The target is a bacterial arrestin-like N-terminal domain-containing protein, possibly just one domain of it.

Target sequence: MIGRVKKWLGIEGVKLELVLPETLEGTDRVLQGRVRLQSLNPQVVRRIRIILIERYSRGRGKEKLVDEYELGQVQLDHRLEVLPGEVRELPFELPFELVRSGIDDFGKRNLLFSGLAKAAKAINAVGSEFRVEAEAEVEGVALNPFDKKAIAIKG

Starting minibinder: SISYNDLKLALAEIFEEAGMDEEAYEKAVDALKSSNDDEEYEGLYSQFSKISAEIRKKAIKIFRKNEKLVSKDEKQLKADIEIIIDVLEELQ

Backbone model:
């Protein structure tokens, strides 16, 4: 029956949502957040993988270069049943390390050069953006539910 | 408000109208999940290139509407919708 295939492809399974702080400090070494799970049908989640990613860009216009770096990850290997009408929340702690540009490191090593590092960074159009991605492995489901959320890291 | 589940449903409806199979839909969703923007773009491009220009035009309208419904704090969801639109417009 084609209706079952359409339901499998388009029917609501587990909904996964990231609940994150708006910002982290650059001195933080652990991201603390939660994942929120809900479903219209009983479902079993086997594993949740959570990744912190930095999108590092440099250059302008058509010559803009973009790289993505995994700063850390955590895996929750807790088998969990999600029942209709429930909202399940799991806390997580994600250890991470920042990738620093040579310009930023130069400025921090010498206060006299910190203004030069900031100016050089602006001229080179260097920027960093951060996001958290989460994906849940669900028994009997081919397309894993997922979420992505932007997060700010200061300093 | 709009979530990634809404994007998956929109993709499913578009691919069903286009007569695409389940594997094409799965590849498009896998691209959308990618941690790398270039891989996301390329994967979506590969699948949308197989769809007629008429249906891609409808898809642009759908995703532009979805983009307007994205909550202000969902910057990554908006960025991913913009990638979908960029792919569709490139194929025009």

All structures and binding effects described here come from computational prediction, not laboratory measurement.

## Mutant 1: positions 22 and 25

The binder receives proline in place of Glu22 and leucine in place of Tyr25. Both original residues lie in its second helix against target Leu9, and Tyr25 also meets target Leu143.

In summary, the prediction is a large setback, with no reliable binding pose. Proline may distort the helix, and leucine may be too short to span the target's leucines. The starting sequence remains the working design.

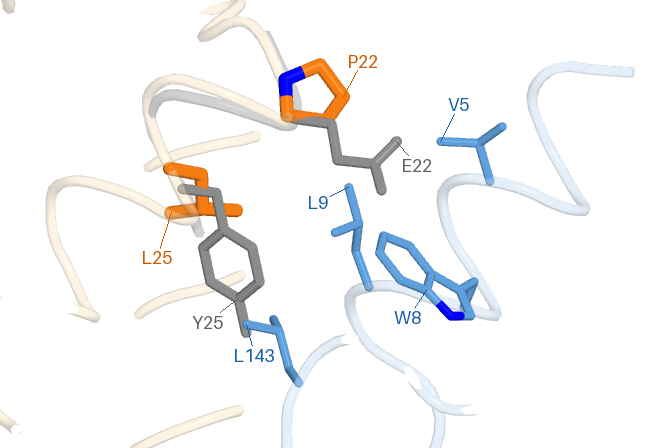
Pro22 and Leu25 overlaid on the earlier pose near target Leu9 and Leu143, with old side chains gray, new ones orange and target residues blue. Only one of the repeated predictions is pictured each time, with dashes for its possible hydrogen bonds; some don't hold up in repeat predictions, and the text doesn't count them.

## Mutant 2: positions 8 and 40

Next come arginine in place of Lys8 and methionine in place of Glu40. In the first helix, Lys8 only grazes target Asn144, Pro145 and Phe146; in the third, Glu40 forms a salt bridge with target Lys148.

The predicted outcome for binding is a large improvement, and this becomes the working design. Arg8 hydrogen-bonds to the backbone of target Leu9, Leu143 and Asn144, while Met40 hardly reaches Lys148. Arginine's broad guanidinium group can serve several carbonyls at once, which probably outweighs the lost salt bridge.

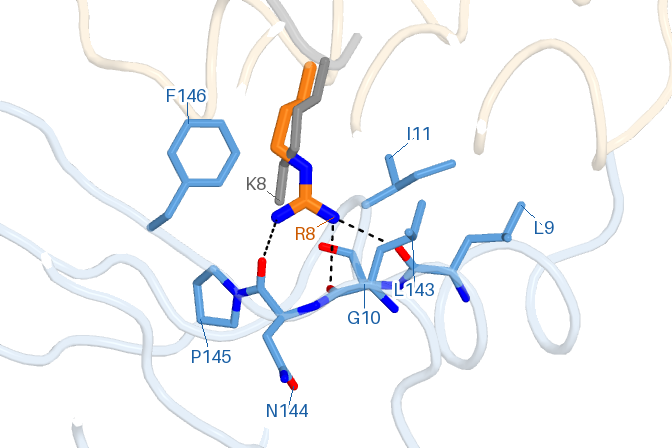
Arginine in place of Lys8, near target Leu9, Leu143 and Asn144.

## Mutant 3: positions 5 and 26

Binder Asn5 hydrogen-bonds to the backbone of target Val14 and rests against Lys15, while binder Glu26 touches target Leu9 and Leu143. Were the binder to take on histidine in place of Asn5 and threonine in place of Glu26, the expected result would be better binding.

His5 keeps only the Lys15 contact and Thr26 only Leu143. These contacts do not explain the gain, though removing a charge beside leucines may help. Both mutations join the working design.

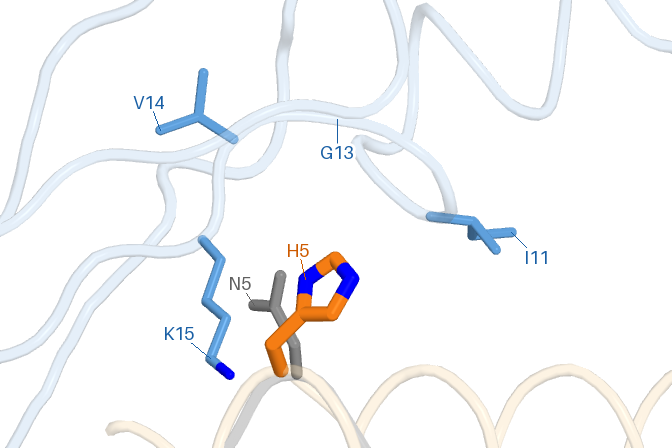
Histidine in place of Asn5, near target Val14 and Lys15.

## Mutant 4: positions 4 and 8

This mutant has phenylalanine in place of Tyr4, which lies along target Phe146, Asp147 and Lys148, and lysine in place of the backbone-binding Arg8.

Against the target, it is predicted to perform worse than the working design. Phe4 preserves the packing, but Lys8 merely brushes target Pro145 and Phe146. Positive charge alone seems insufficient at position 8, although the missing tyrosine hydroxyl could also matter.

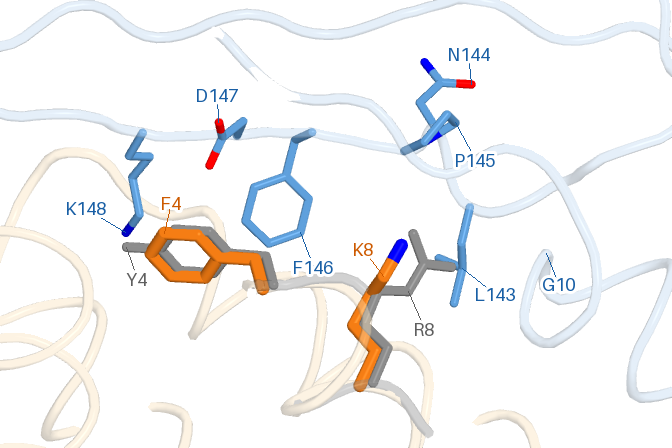
Phe4 and Lys8 beside the target stretch from Leu143 to Lys148.

## Mutant 5: positions 8 and 32

The mutations are glutamate in place of Arg8, the donor to the target's backbone, and glutamine in place of Leu32. That second-helix leucine sits against target Phe146 and makes a backbone hydrogen bond with Lys148.

The computed verdict is a major setback, and no convincing pose emerges. Glutamate cannot donate hydrogen bonds to carbonyls, and polar glutamine is probably a poor neighbor for an aromatic ring.

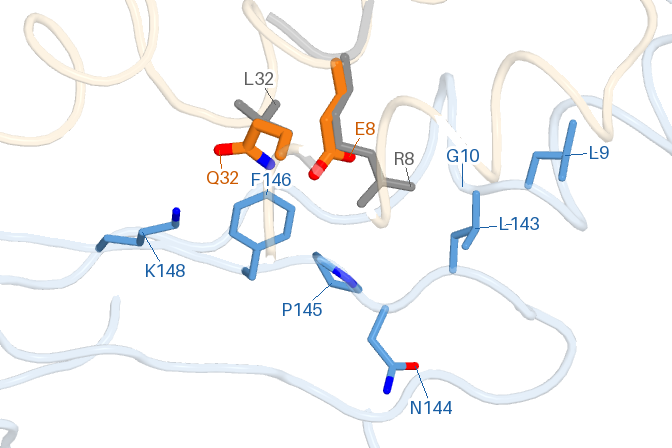
Glu8 and Gln32 overlaid on the earlier pose near target Leu9, Asn144 and Phe146.

## Mutant 6: positions 32 and 33

The binder now takes aspartate in place of Leu32 and histidine in place of Lys33. Both originals contact target Phe146, and Lys33 also forms a salt bridge with target Glu135.

The modelled outcome is a steep decline. Asp32 retains the backbone bond but leaves Phe146, while His33 keeps Phe146 but loses Glu135. Binder Arg8 also releases target Leu9 and Leu143. New first-helix contacts with target Ile11 and Val5 apparently cannot compensate.

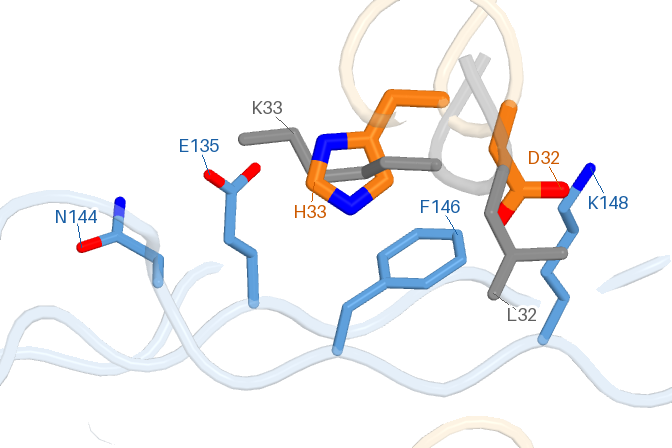
Asp32 and His33 near target Glu135, Phe146 and Lys148.

## Mutant 7: positions 4 and 34

Binder Tyr4 covers target Phe146 through Lys148, and Ser34, in a binder loop, makes a backbone hydrogen bond with that lysine. With aspartate in place of Tyr4 and glutamate in place of Ser34, predicted binding would fall sharply.

The model finds no dependable pose. Aspartate removes a broad ring and may repel target Asp147; the contribution of Glu34 is unclear.

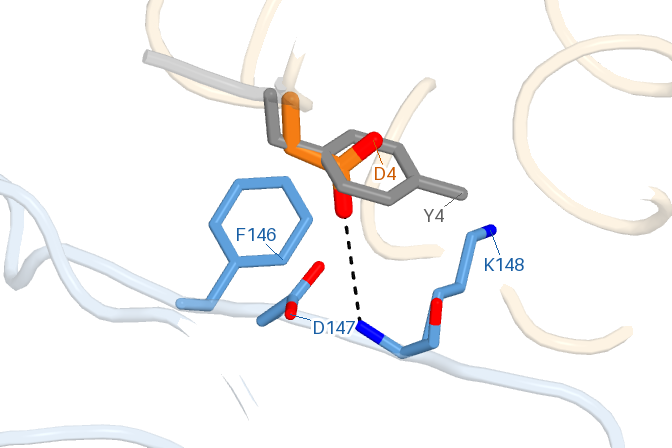
Aspartate in place of Tyr4, with target Phe146, Asp147 and Lys148.

## Mutant 8: positions 22 and 33

This form carries serine in place of Glu22, which now touches target Val5 and Leu9, and arginine in place of Lys33, the partner of target Glu135 and Phe146.

It is predicted to perform on a par with the working design, which stays unchanged. Ser22 still meets Leu9, and Arg33 keeps both the salt bridge and the Phe146 contact. Either long, positive side chain seems to suit position 33.

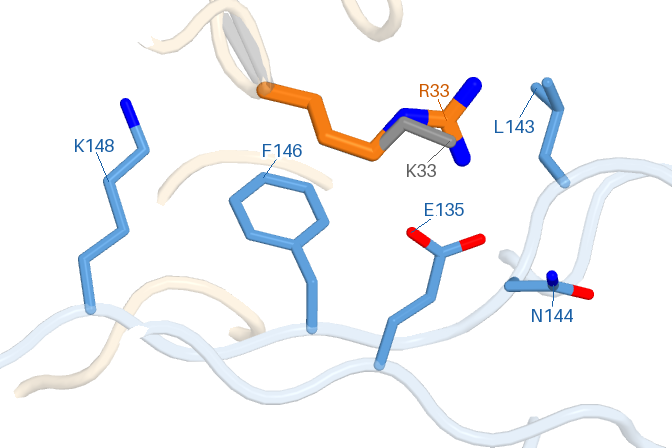
Arginine in place of Lys33, near target Glu135 and Phe146.

## Mutant 9: positions 16 and 29

The mutations are asparagine in place of Glu16, which touches target Met1 and hydrogen-bonds to its backbone, and methionine in place of Val29, which sits against target Leu143.

Overall, the prediction is a setback. Asn16 retains its contacts and Met29 adds target Phe146, but binder Arg8 trades target Asn144 for Gly10, and binder Lys33 packs less against Glu135. The longer methionine may be displacing its neighbors.

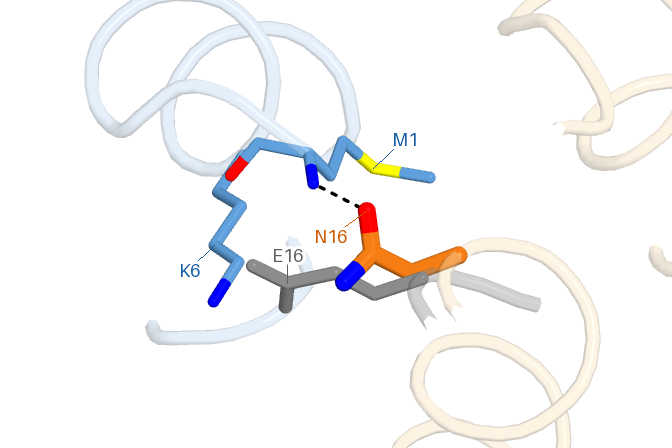
Asparagine in place of Glu16, near target Met1 and Lys6.

## Mutant 10: positions 4 and 80

The binder gets leucine in place of Tyr4, the ring beside target Phe146 through Lys148, and glutamate in place of Asp80, which forms a salt bridge from the fifth helix to that lysine.

The expected outcome is a large decline. Both new residues keep the same partners, and binder Val29 even gains target Phe146, so the contacts offer no explanation. Ring shape or acid length may matter.

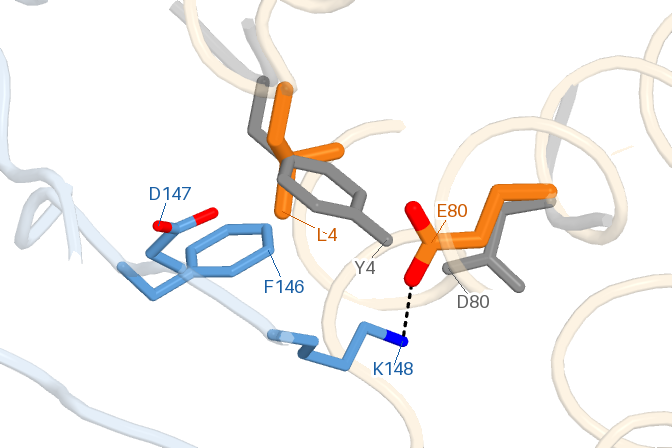
Leu4 and Glu80 with target Phe146, Asp147 and Lys148.

## Mutant 11: positions 8 and 76

Binder Arg8 holds the target's backbone, while fifth-helix Gln76 nestles against target Arg131, Lys148 and Lys149. Were leucine put in place of Arg8 and lysine in place of Gln76, the model would expect a heavy loss of binding.

Leu8 touches target Phe146 but offers no side-chain hydrogen bonds. Lys76 brings positive charge close to Arg131 and Lys148, which probably repel it. Binder contacts around target Met1 to Ile11 also rearrange.

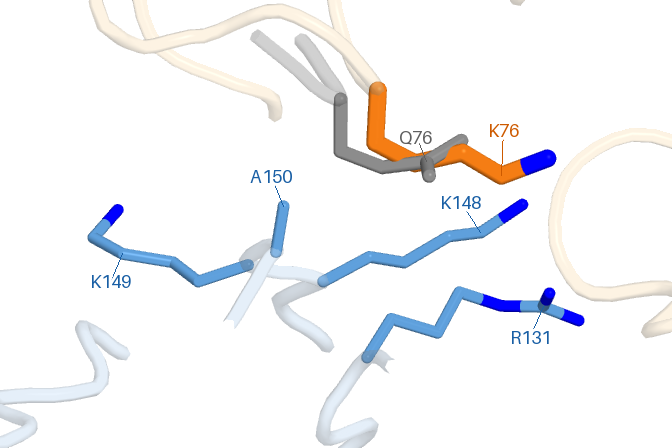
Lysine in place of Gln76, near target Arg131, Lys148 and Lys149.

## Mutant 12: positions 32 and 80

Here the binder has methionine in place of Leu32, which contacts target Phe146 and Lys148, and tyrosine in place of Asp80, the salt-bridge partner of Lys148.

This form is modelled to perform far worse than the working design. Both new side chains only skim those target residues, and binder Gln76 loses target Lys149. Hydrophobic bulk alone seems unable to replace leucine's fit and aspartate's charge.

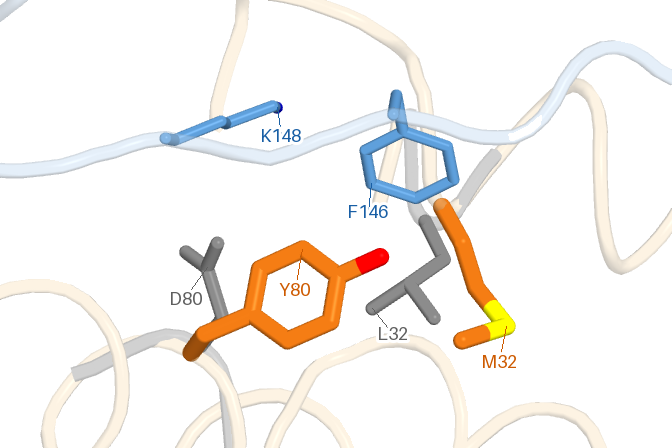
Met32 and Tyr80 near target Phe146 and Lys148.

## Mutant 13: positions 8 and 32

This pair is isoleucine in place of Arg8, which bonds to the target's backbone, and asparagine in place of Leu32, which leans on target Phe146.

The computed result is a severe setback, without a trustworthy pose. Each swap plausibly mismatches its site, putting a nonpolar group by carbonyls and a polar one by a ring.

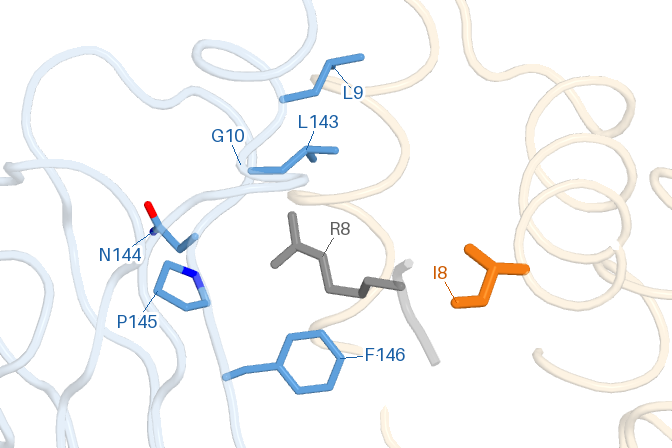
Isoleucine in place of Arg8, overlaid on the earlier pose near target Leu9, Leu143 and Asn144.

## Mutant 14: positions 8 and 80

The changes are glutamine in place of the backbone-binding Arg8 and serine in place of Asp80, which pairs with target Lys148.

The predicted outcome is a sharp decline. Gln8 simply rests on target Phe146, Ser80 makes no lasting contact, and binder Glu16 loses its bond to target Met1. Glutamine can donate hydrogen bonds but probably lacks arginine's reach.

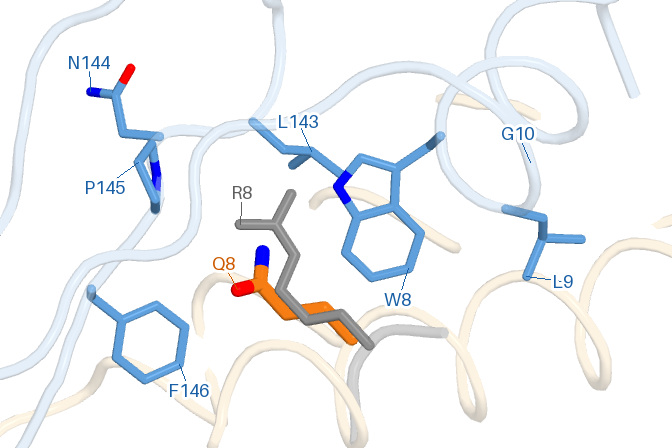
Glutamine in place of Arg8, near target Leu9, Asn144 and Phe146.

## Mutant 15: positions 12 and 29

Binder Ala12 touches target Ile11, and binder Val29 touches target Leu143. With valine in place of Ala12 and isoleucine in place of Val29, binding would be expected to weaken.

Both keep their partners, and Val12 adds target Lys6. However, binder Arg8 slips from target Leu9 and Asn144 to Gly10, and binder Glu16 loses its Met1 hydrogen bond. Extra bulk may upset an already close fit.

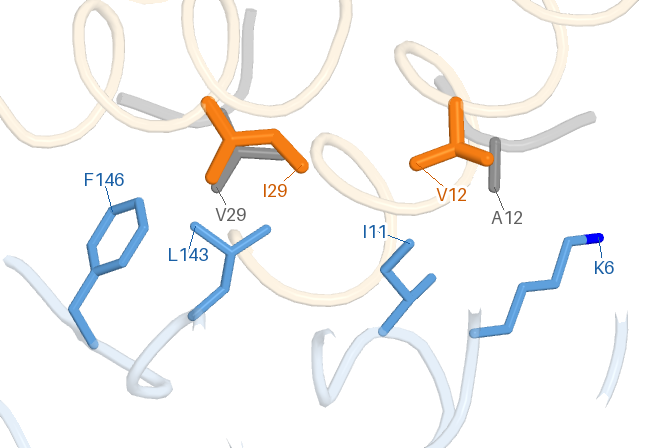
Val12 and Ile29 near target Lys6, Ile11 and Leu143.

## Mutant 16: positions 25 and 33

This form has arginine in place of Tyr25, now lying across target Leu9, Ile11 and Leu143, and arginine in place of Lys33, beside target Glu135 and Phe146.

Its predicted binding is worse than the working design's. Arg33 keeps its partners, but Arg25 abandons the hydrophobic patch for target Trp8, and binder Arg8 loses target Leu9 and Asn144. Since Arg33 is tolerated in mutant 8, losing the tyrosine is the likelier cause.

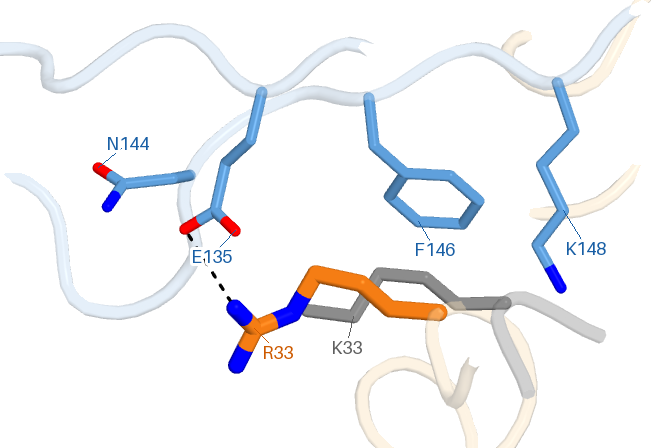
Arginine in place of Lys33, with target Glu135 and Phe146.

## Mutant 17: positions 37 and 76

The mutations are phenylalanine in place of Asp37, which forms a salt bridge with target Arg55, and aspartate in place of Gln76, which meets target Arg131, Lys148 and Lys149.

The prediction amounts to a large setback. Phe37 finds no stable partner, and Asp76 loses Lys149 without forming a salt bridge, perhaps because it is too short. Binder Tyr4 and Arg8 also lose some target contacts.

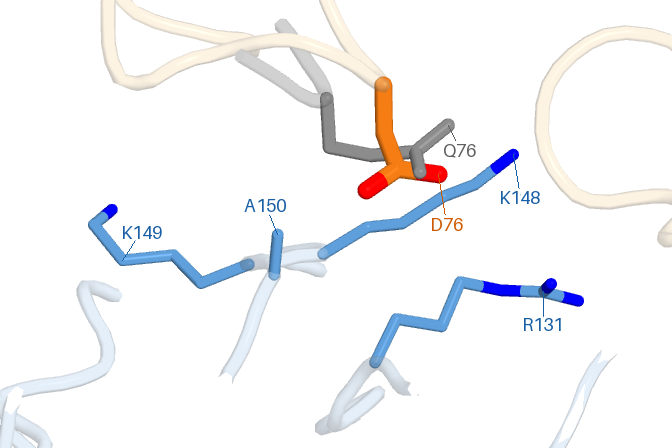
Aspartate in place of Gln76, near target Arg131, Lys148 and Lys149.

## The final design

Mutant 3 is the best overall, carrying His5, Arg8, Thr26 and Met40. It has a confidently modelled interface and is predicted to bind far better than the starting binder.

Final sequence: SISYHDLRLALAEIFEEAGMDEEAYTKAVDALKSSNDDEMYEGLYSQFSKISAEIRKKAIKIFRKNEKLVSKDEKQLKADIEIIIDVLEELQ

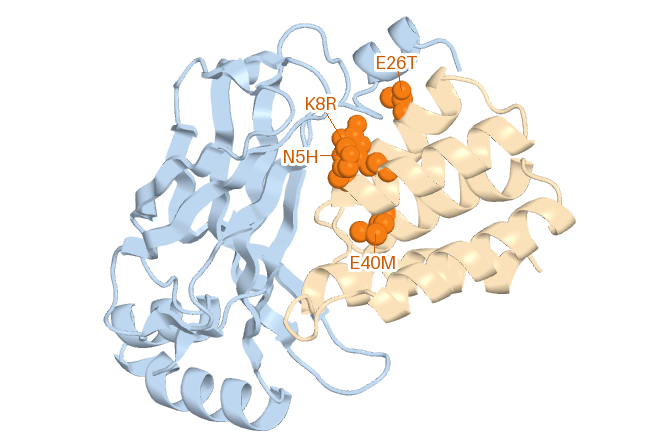
The final complex, with the target pale blue, the binder pale orange and the changed side chains as orange spheres.

## What this target wants

Because the mutations come in pairs, single-position preferences are inferences. Most consistently, the predictions favor arginine at binder position 8, bonding to the backbone of target Leu9, Leu143 and Asn144. They favor binder Tyr4 and Leu32 against target Phe146, and binder Tyr25 over the target's hydrophobic Leu9, Ile11 and Leu143, with compact Ala12, Thr26 and Val29 nearby.

Among charged and polar sites, they favor lysine or arginine at binder position 33 for target Glu135, aspartates at 37 and 80 for target Arg55 and Lys148, and glutamine at 76. Binder positions 5, 22 and 40 appear more adaptable.

The predictions argue against polar residues at binder position 32, proline in the second helix, positive charge facing target Arg131 and Lys148, and added bulk that gains a contact while disturbing the hydrogen bonds of binder Arg8.